The target is a putative quinol monooxygenase from Bacillus.

Target sequence: MIIIHAIFQVDPAKKQSFLEEIQPLLHGSREESGNVSYDLYKDTEKENVYTMVEVWKDGEAVASHNTSEHFTSFVRACL

Starting antibody Fv, numbered sequentially along each chain: VH: QVQLVESGGGVAQPGRSLRLSCAASGFNLNSYIIHWVRQAPGKGLEWVAGIMIHFSVTYYTDSVKGRFTISRDNSRSTLYLDINSLRAEDTAVYYCARGELEGGKFATKLWGLGTLVTVSS VL: DIQVTQSPSSLSAFVGDRVTITCRASQGIGSFFNWYQQKPGRAPKLLISSASSLERGVPSRFTASGSGTHFTLTISSLQPEDFATYYCQQNIFLIPAAFGGGTKVDIK

A model of the two together, with the target as the first chain:
């Protein structure tokens, strides 16, 4: 079991586009057979800080996720 | 032409803080993953933290979580590593390195020369 | 969460010898694996990416293989300039990129 915490410190000017662009990532990730959970949390006191908490069955599940279209599309939008 | 330059190392007492800098030149940080990797004297490499720049996505090794923070100067091509609550085991050369992200994995081809942090009482 | 163990921690060999270094990951990671060379007083240098892809400018005597949990780096004919410490690394993005403990190669 692999647990990932990825912390997003989002530019306030880009917050709405971030929240819109991350939706396909959330939905696609939850459909992967190796995914246990995939949830985005908002800090209640820091307006522009989000944490993705991911639980995967194993390292091969994370490796497969990192090659998926929903992951690679989101990463390219970040560039 | 293309390079990374670390600075900000030095001697500090346990419990104090230091800020390391990683200055990028010859490329746009936004297209890459930047890592901090450290090496204690006479020891192996230890990956410490990484950032994907665009949304400031950060992740850390367990031993530094809650103490180390990567940040960026929005107006410059400079990254920071804030090292708080310094411990003797944080003594190391700290490298800043650039990873090329492809297919959800990275290859680290560009390294700085390193900056030495010494924590002693 | 993914640990990488590397063996041996050191070795000595003659020029021309075949040398093999092994790394094991605590879980399957496909080909998400790199190898680095580090000479004293210098930053590491990438040798192999994606478990087996030789980086530009790296001599063909370096080869690597593996997938899943077992990975090897081989030097087919050890040269004097190969005196260095070698590190393996798992490189899945967002998983802490653990290095192996290193293998110091001394030439007899």
């Amino acid at each position: 079991m692999i647990i990932i915490h990825a912390i997003f410190q989002v530019d306030p000017a880009k917050k709405q586009s971030f929240l819109e662009e991350i939706q396909p990532l959330l939905h696609g990730s939850r459909e992967e057979s190796g995914n246990v959970s995939y949830d985005l949390y908002k800090d209640t006191e820091k307006e522009n800080v989000y944490t993705m908490v991911e639980v995967w069955k194993d390292g091969e599940a994370v490796a497969s996720h990192n090659t998926s279209e929903h992951f690679t599309s989101f990463v390219r939008a970040c560039l | 032409q293309v390079q990374l330059v670390e600075s900000g190392g030095g001697v500090a007492q346990p419990g104090r803080s230091l800020r390391l800098s990683c200055a990028a030149s010859g490329f746009n940080l936004n297209s890459y993953i930047i890592h901090w990797v450290r090496q204690a004297p006479g020891k192996g490499l230890e990956w410490v933290a990484g950032i994907m720049i665009h949304f400031s996505v950060t992740y850390y090794t367990d031993s530094v979580k809650g103490r180390f923070t990567i940040s960026r100067d929005n107006s410059r091509s400079t990254l920071y590593l804030d090292i708080n609550s310094l411990r003797a085991e944080d003594t190391a050369v700290y490298y800043c390195a650039r990873g090329e992200l492809e297919g959800g994995k990275f290859a680290t081809k560009l390294w700085g020369l390193g900056t030495l942090v010494t924590v002693s009482s | 969460d993914i640990q990488v163990t590397q063996s041996p921690s050191s070795l000595s060999a003659f020029v021309g010898d075949r040398v093999t270094i092994t790394c094991r990951a605590s879980q399957g990671i496909g080909s998400f694996f790199n190898w680095y060379q580090q000479k004293p007083g210098r930053a590491p240098k990438l040798l192999i990416s994606s478990a087996s892809s030789l980086e530009r400018g790296v001599p063909s005597r370096f080869t690597a293989s593996g997938s899943g949990t077992h990975f090897t780096l081989t030097i087919s004919s050890l040269q004097p300039e190969d005196f260095a410490t070698y590190y393996c690394q798992q490189n899945i993005f967002l998983i802490p990129a653990a290095f192996g403990g290193g293998t110091k190669v001394d030439i007899k």

All structures and binding effects here are model predictions, and experiments might show otherwise.

## Step 1: Heavy-chain 103, light-chain 27

With asparagine in place of heavy-chain Gly103 and methionine in place of light-chain Gln27, predicted affinity is about unchanged. Position 103 stays at the fringe of target Asn66 and Thr67. In CDR-L1, methionine keeps glutamine's contacts with target Ile2 and Asp58 but trades a hydrogen bond to the Gly59 backbone for simple packing. The starting design remains the reference.

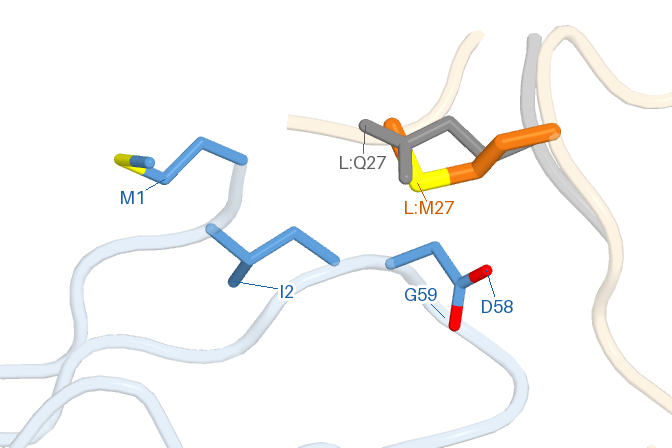
Methionine (orange) in place of light-chain Gln27 (gray), beside target Met1, Ile2, Asp58 and Gly59 (blue). Throughout, dashed lines are the polar contacts of just the one model drawn; the text goes by what most predictions agree on, which may be fewer bonds.

## Step 2: Heavy-chain 55, light-chain 95

A variant with tryptophan in place of heavy-chain Phe55 and lysine in place of light-chain Ile95 is predicted to bind more loosely than the reference. In CDR-H2, tryptophan still meets target Phe18 and Phe74 and reaches Glu21, but loses Cys78 and a backbone hydrogen bond to Gln9. In CDR-L3, lysine gives up isoleucine's packing against target Ile2 and Val62, nonpolar partners ill suited to a charge. Either substitution could be responsible, and neither is kept.

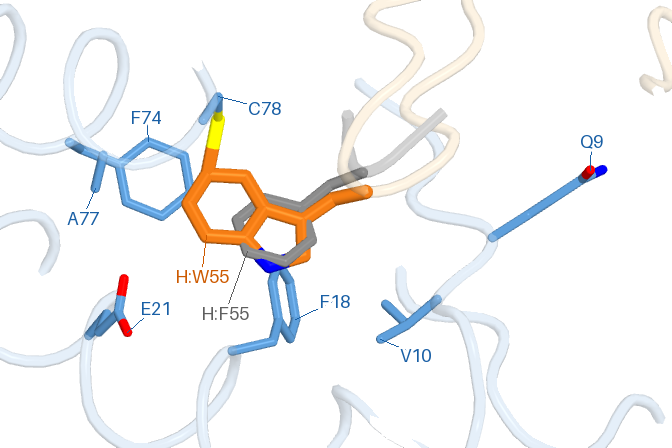
Tryptophan in place of heavy-chain Phe55, near target Gln9, Phe18, Glu21, Phe74 and Cys78.

## Step 3: Heavy-chain 56 and 101

With threonine in place of heavy-chain Ser56 and phenylalanine in place of heavy-chain Leu101, interaction with the target is predicted to be favoured. Serine only rests against target Gln9, whereas threonine also hydrogen-bonds to its backbone; β-branched residues suit such pairing with a strand. In CDR-H3, leucine merely grazes target Val75, while the larger ring covers Phe71, Thr72 and Val75 on a helix, and its backbone bonds to Arg76. Both substitutions plausibly help, and both enter the new reference.

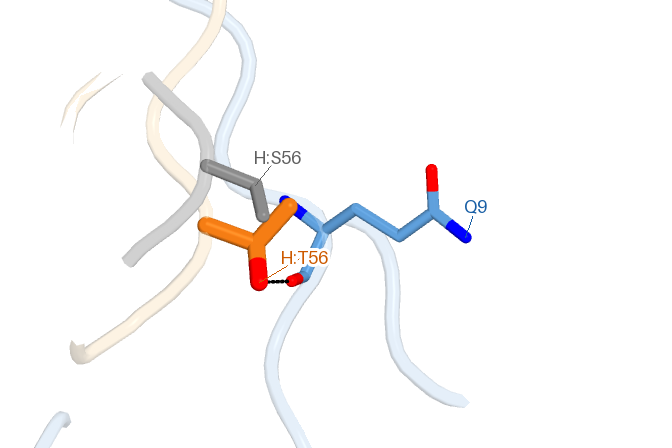
Threonine in place of heavy-chain Ser56, beside target Gln9.

## Step 4: Heavy-chain 59

If the binder takes isoleucine in place of heavy-chain Tyr59, the complex is expected to form less readily. This CDR-H2 tyrosine only brushes target His5, and isoleucine makes no lasting contact. So small a loss hardly explains the result, though the ring may support the binder's own structure. Tyrosine stays.

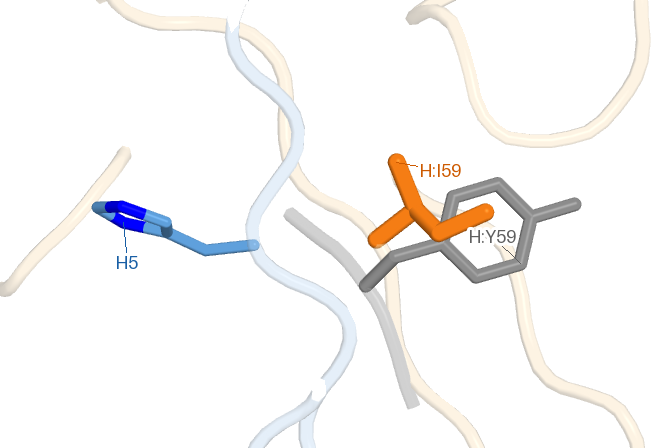
Isoleucine in place of heavy-chain Tyr59, with target His5.

## Step 5: Heavy-chain 31, light-chain 92

With asparagine in place of heavy-chain Ser31 and leucine in place of light-chain Ile92, predicted affinity falls. Position 31 remains marginal to target Leu79, and leucine, like isoleucine, lies against target Val62 and Ala63. The differences appear elsewhere: heavy-chain Thr56 loses a hydrogen bond to target Gln9, and heavy-chain Phe101 exchanges target Phe71 for Leu79. The cause is unclear, and the reference stands.

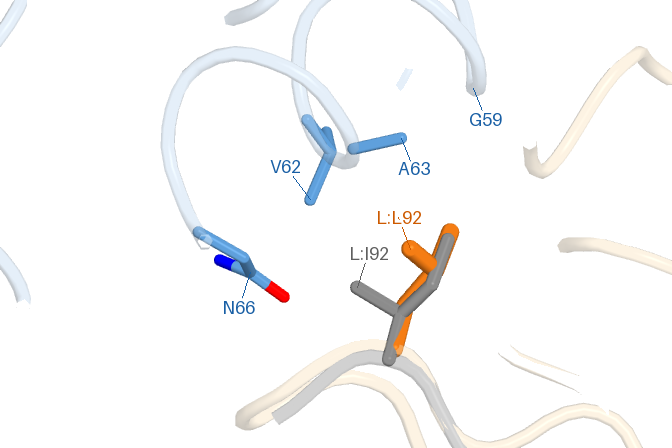
Leucine in place of light-chain Ile92, near target Gly59, Val62, Ala63 and Asn66.

## Step 6: Heavy-chain 57, light-chain 30

The variant with phenylalanine in place of heavy-chain Val57 and serine in place of light-chain Gly30 is modelled as a tighter binder than the reference. Valine reaches only target Phe8, while the ring extends to Gln9, Val10, Phe18 and Cys78, a largely nonpolar patch between strand and helices. Serine adds just a glancing contact with target Ala63. Heavy-chain Thr56 lets go of target Gln9, but heavy-chain Phe55 gains a backbone bond to target Asp11. The broader aromatic packing is the likelier source of the gain, although it is not tested alone. This pair is carried into the reference.

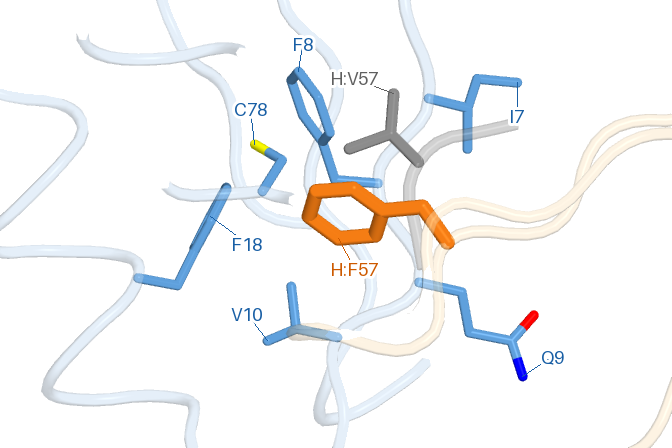
Phenylalanine in place of heavy-chain Val57, among target Phe8, Gln9, Val10, Phe18 and Cys78.

## Step 7: Heavy-chain 52

With isoleucine in place of heavy-chain Met52, the modelled interaction is strongly disfavoured. This CDR-H2 methionine spans target Cys78 and Leu79, while isoleucine reaches only Cys78. Heavy-chain Phe101 and Phe106 also lose target Arg76 and Val75, respectively. A long, flexible side chain seems to fit the end of this helix better than a short, branched one, and methionine is retained.

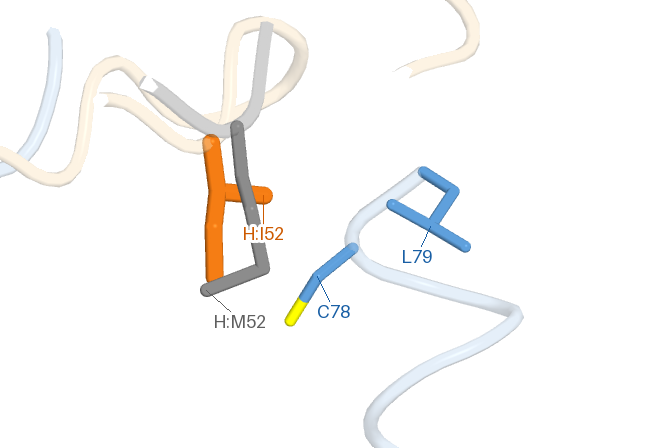
Isoleucine in place of heavy-chain Met52, beside target Cys78 and Leu79.

## Step 8: Light-chain 30 and 92

If the binder takes glycine in place of light-chain Ser30 and glutamate in place of light-chain Ile92, the complex is expected to form far less readily. The restored glycine makes a backbone hydrogen bond to target Glu60. Glutamate keeps target Val62 and Ala63 and bonds to the Ala63 backbone, but loses isoleucine's contact with Gly59 and backbone bond to Asn66. Placing a charge against nonpolar side chains may cost more than the new bonds repay. Both substitutions are dropped.

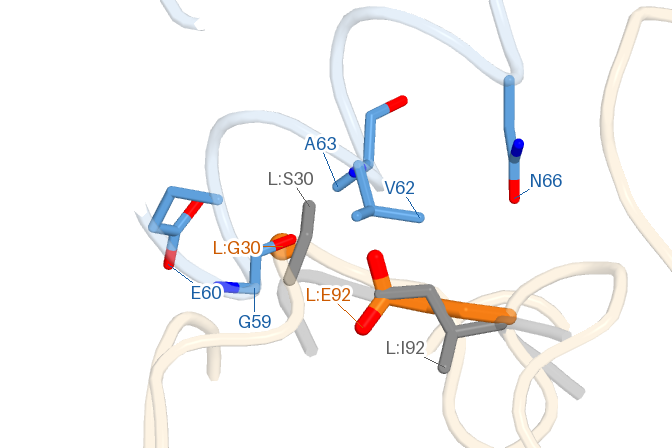
Glutamate in place of light-chain Ile92 and glycine in place of light-chain Ser30, near target Glu60, Val62, Ala63 and Asn66.

## Step 9: Light-chain 28 and 92

With histidine in place of light-chain Gly28 and leucine in place of light-chain Ile92, computed affinity is lower. Histidine presses against target Gly59 and Glu60, which glycine only skims, while leucine loses Gly59. Leucine has now appeared in two different pairings with lower predicted affinity, which suggests, without proving, that isoleucine's shape matters. The reference is unchanged.

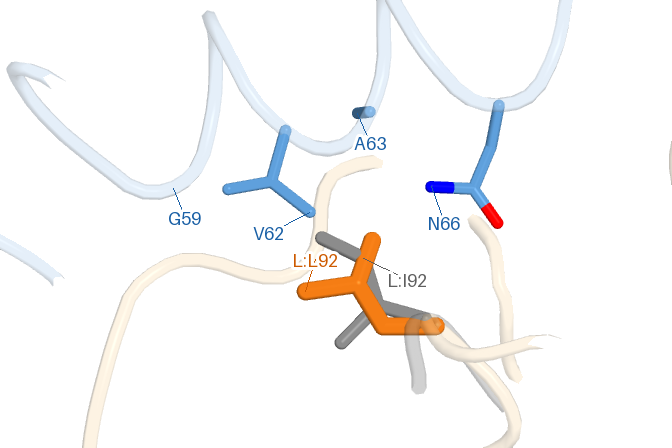
Leucine in place of light-chain Ile92, facing target Gly59, Val62, Ala63 and Asn66.

## Step 10: Light-chain 29

With tyrosine in place of light-chain Ile29, the binder is predicted to be much looser than the reference. Isoleucine scarcely meets target Glu60. Tyrosine reaches target Ile2, but the whole binder shifts, and heavy-chain Phe57, Phe101 and Phe106 each lose contact with part of the target. Position 29 commonly points inward to anchor CDR-L1, so a bulky ring may distort the loop. Isoleucine stays.

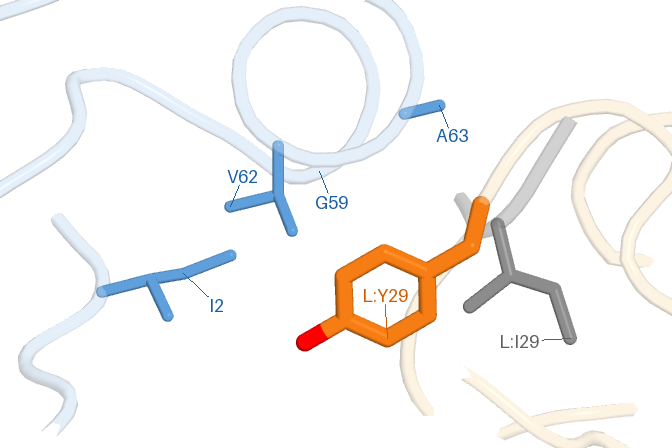
Tyrosine in place of light-chain Ile29, with target Ile2, Gly59, Val62 and Ala63.

## Step 11: Heavy-chain 30 and 59

With methionine in place of heavy-chain Asn30 and valine in place of heavy-chain Tyr59, interaction is predicted to be strongly disfavoured. Position 30 remains peripheral, and valine loses tyrosine's faint contacts with target Ile7 and Phe8. Heavy-chain Phe57 leaves target Gln9 and Val10, and heavy-chain Arg72 comes close to the like-charged target Lys14. As in step 4, removing the tyrosine may unsettle CDR-H2, though methionine could share the blame. Neither is adopted.

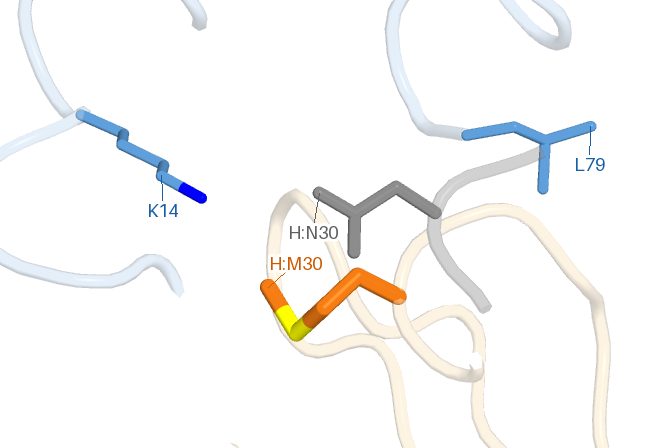
Methionine in place of heavy-chain Asn30, near target Lys14 and Leu79.

## Step 12: Light-chain 94

Given glycine in place of light-chain Leu94, the complex is expected to form less readily. Leucine lies against target Phe71 and Val75, whereas glycine only approaches Ile4. Heavy-chain His54 and Phe55 also lose backbone hydrogen bonds to the target. Glycine offers almost no nonpolar surface and may leave CDR-L3 too flexible. The reference keeps leucine.

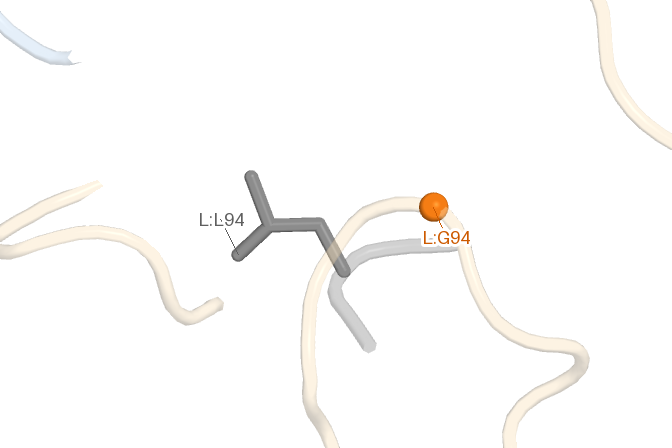
Glycine in place of light-chain Leu94, with the previous binder laid onto the new pose and no target residue close enough to draw.

## Step 13: Heavy-chain 104

With glutamine in place of heavy-chain Gly104, predicted affinity drops sharply. Glycine sits lightly by target Asn66, Phe71 and Thr72. Glutamine touches Thr67 and Thr72 and bonds to the Thr67 backbone, but heavy-chain Met52, Phe57 and Phe101 lose target Leu79, Gln9 and Arg76, respectively. CDR-H3 may need glycine's small size or backbone freedom to settle against the target, so glycine is kept.

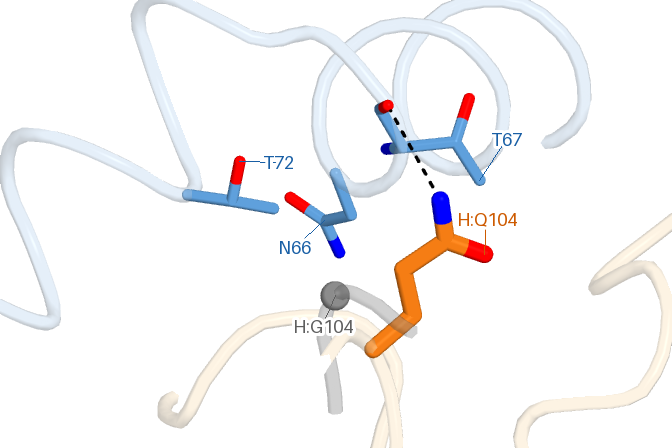
Glutamine in place of heavy-chain Gly104, beside target Asn66, Thr67 and Thr72.

## Step 14: Light-chain 92 and 93

A variant with tryptophan in place of light-chain Ile92 and isoleucine in place of light-chain Phe93 is expected to bind far more loosely than the reference. Despite its size, tryptophan loses target Gly59 and the backbone bond to Asn66. Position 93 moves from target Ile2 and Ile4 to Phe71 and Val75. Both replacements are hydrophobic, so shape is the probable difficulty, at either position. The pair is discarded.

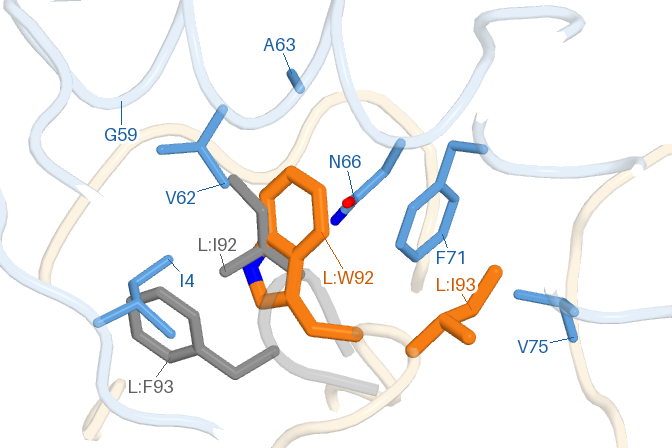
Tryptophan in place of light-chain Ile92 and isoleucine in place of light-chain Phe93, near target Ile4, Val62, Ala63, Phe71 and Val75.

## Step 15: Heavy-chain 33 and 55

With valine in place of heavy-chain Ile33 and leucine in place of heavy-chain Phe55, the computed interaction is heavily disfavoured. Valine loses a slight contact with target Leu79. Phenylalanine covers target Val10, Lys14, Ser17, Phe18 and Cys78; leucine retains only Cys78 of these and turns to Phe8 and Phe74. The binder shifts, and heavy-chain Met52 loses target Cys78 and Leu79. The flat ring may help hold CDR-H2 in position, and the reference stands.

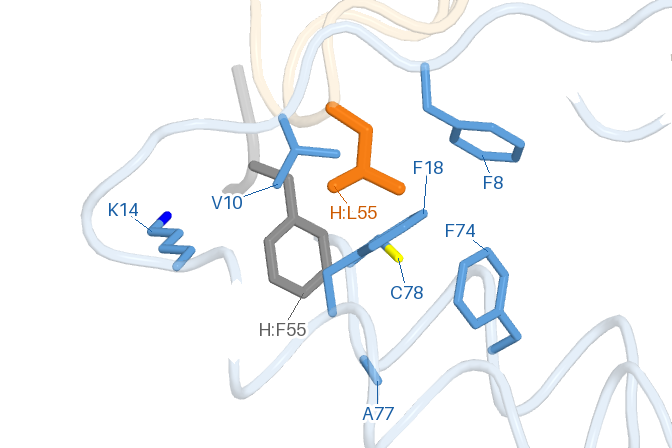
Leucine in place of heavy-chain Phe55, among target Phe8, Val10, Lys14, Phe18, Phe74 and Cys78.

## Step 16: Light-chain 94

If the binder takes proline in place of light-chain Leu94, the complex is expected to form more readily. Proline leaves target Phe71 and Val75 and sits against Ile4. Heavy-chain Thr56 regains its hydrogen bonds to target Gln9, while heavy-chain His54 and Phe55 lose backbone bonds to target Cys78 and Asp11. Glycine gives up the same leucine contacts in step 12, so their loss cannot by itself explain that result. Proline probably helps by stiffening the loop while still offering a nonpolar surface. It joins the reference.

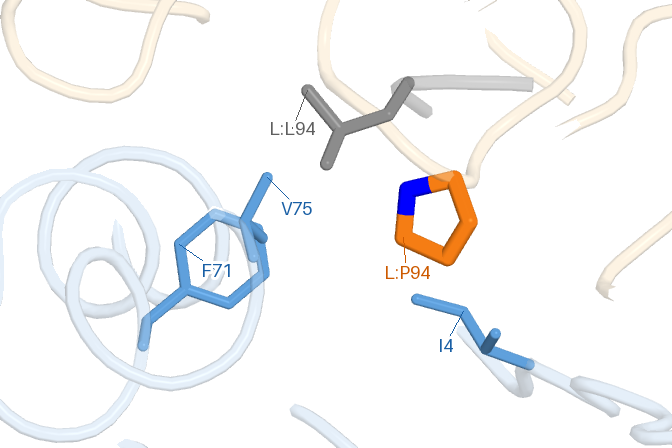
Proline in place of light-chain Leu94, with target Ile4, Phe71 and Val75.

## Step 17: Heavy-chain 55, light-chain 28

With methionine in place of heavy-chain Phe55 and glutamate in place of light-chain Gly28, modelled affinity is much lower. Methionine keeps target Phe18 and Cys78 but loses Lys14, Ser17 and Phe74. Glutamate preserves the backbone bond to target Glu60, yet sets its side chain against that similarly charged residue. Thinner packing and repulsion could both contribute, and neither substitution is kept.

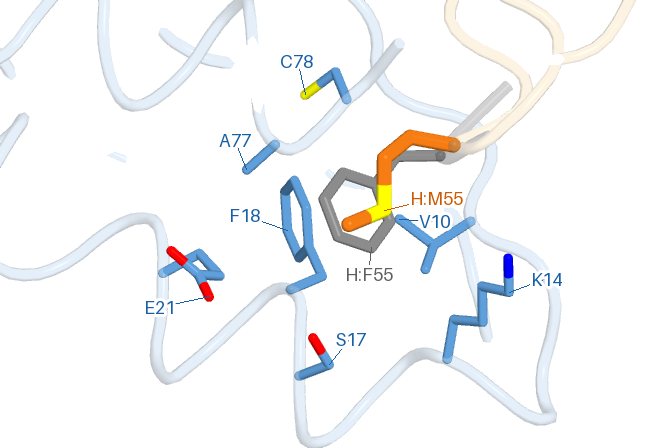
Methionine in place of heavy-chain Phe55, near target Lys14, Ser17, Phe18 and Cys78.

## Step 18: Heavy-chain 55 and 56

With tryptophan in place of heavy-chain Phe55 and serine in place of heavy-chain Thr56, predicted binding is far looser than in the reference. Tryptophan trades target Ser17 for Phe8, and serine loses the backbone-to-backbone bond with target Gln9. Heavy-chain His54 also releases target Lys14. The larger ring may displace its neighbours, or serine may pair less well with the strand. The reference is retained.

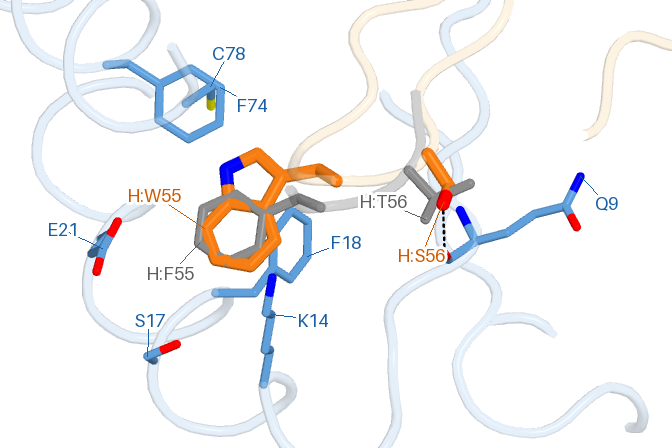
Tryptophan in place of heavy-chain Phe55 and serine in place of heavy-chain Thr56, near target Gln9, Lys14, Ser17, Phe18 and Phe74.

## What the predictions favour

The best design is the one from step 16, which has a confidently modelled interface and is predicted to bind far better than the start. It carries heavy-chain Thr56, Phe57 and Phe101 and light-chain Ser30 and Pro94.

Final sequence: VH: QVQLVESGGGVAQPGRSLRLSCAASGFNLNSYIIHWVRQAPGKGLEWVAGIMIHFTFTYYTDSVKGRFTISRDNSRSTLYLDINSLRAEDTAVYYCARGEFEGGKFATKLWGLGTLVTVSS VL: DIQVTQSPSSLSAFVGDRVTITCRASQGISSFFNWYQQKPGRAPKLLISSASSLERGVPSRFTASGSGTHFTLTISSLQPEDFATYYCQQNIFPIPAAFGGGTKVDIK

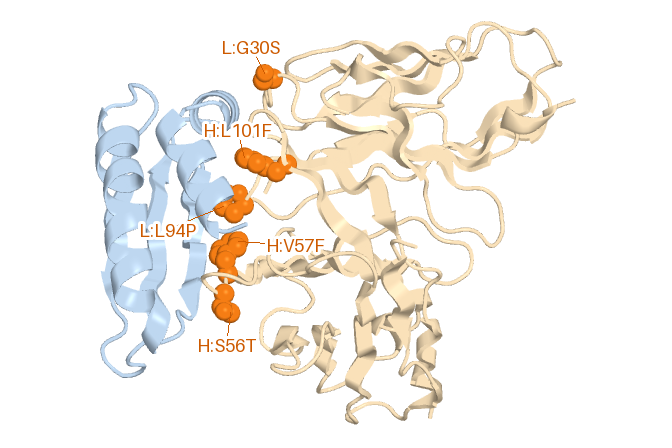
The final complex, with the target pale blue, the binder pale orange and side chains that differ from the start as orange spheres.

On the heavy chain, the predictions favour aromatic rings over the target's nonpolar surfaces: Phe55 against target Phe18, Phe74 and Cys78, Phe57 against target Ala6 and Phe8, and Phe101 along the target from Thr72 to Leu79. Heavy-chain Thr56 hydrogen-bonds to target Gln9, and flexible heavy-chain Met52 reaches target Cys78 and Leu79. On the light chain, they favour compact nonpolar residues: Ile92 against target Val62 and Ala63, and Pro94 and Ile95 at the target strand bearing Ile2 and Ile4. Light-chain Phe93 meets target Phe71, while light-chain Gln27 and Gly28 bond to the backbone of target Gly59 and Glu60.

Residues that make little contact can still matter, so heavy-chain Tyr59 and Gly104 and light-chain Ile29 are best left alone. The predictions also disfavour isoleucine at heavy-chain 52 and glycine at light-chain 94. With less certainty, because these substitutions come only in pairs, they argue against replacing heavy-chain Phe55 or light-chain Ile92, and against charges at light-chain 28, 92 or 95. A new contact is no guarantee of tighter predicted binding when it disturbs the fit elsewhere.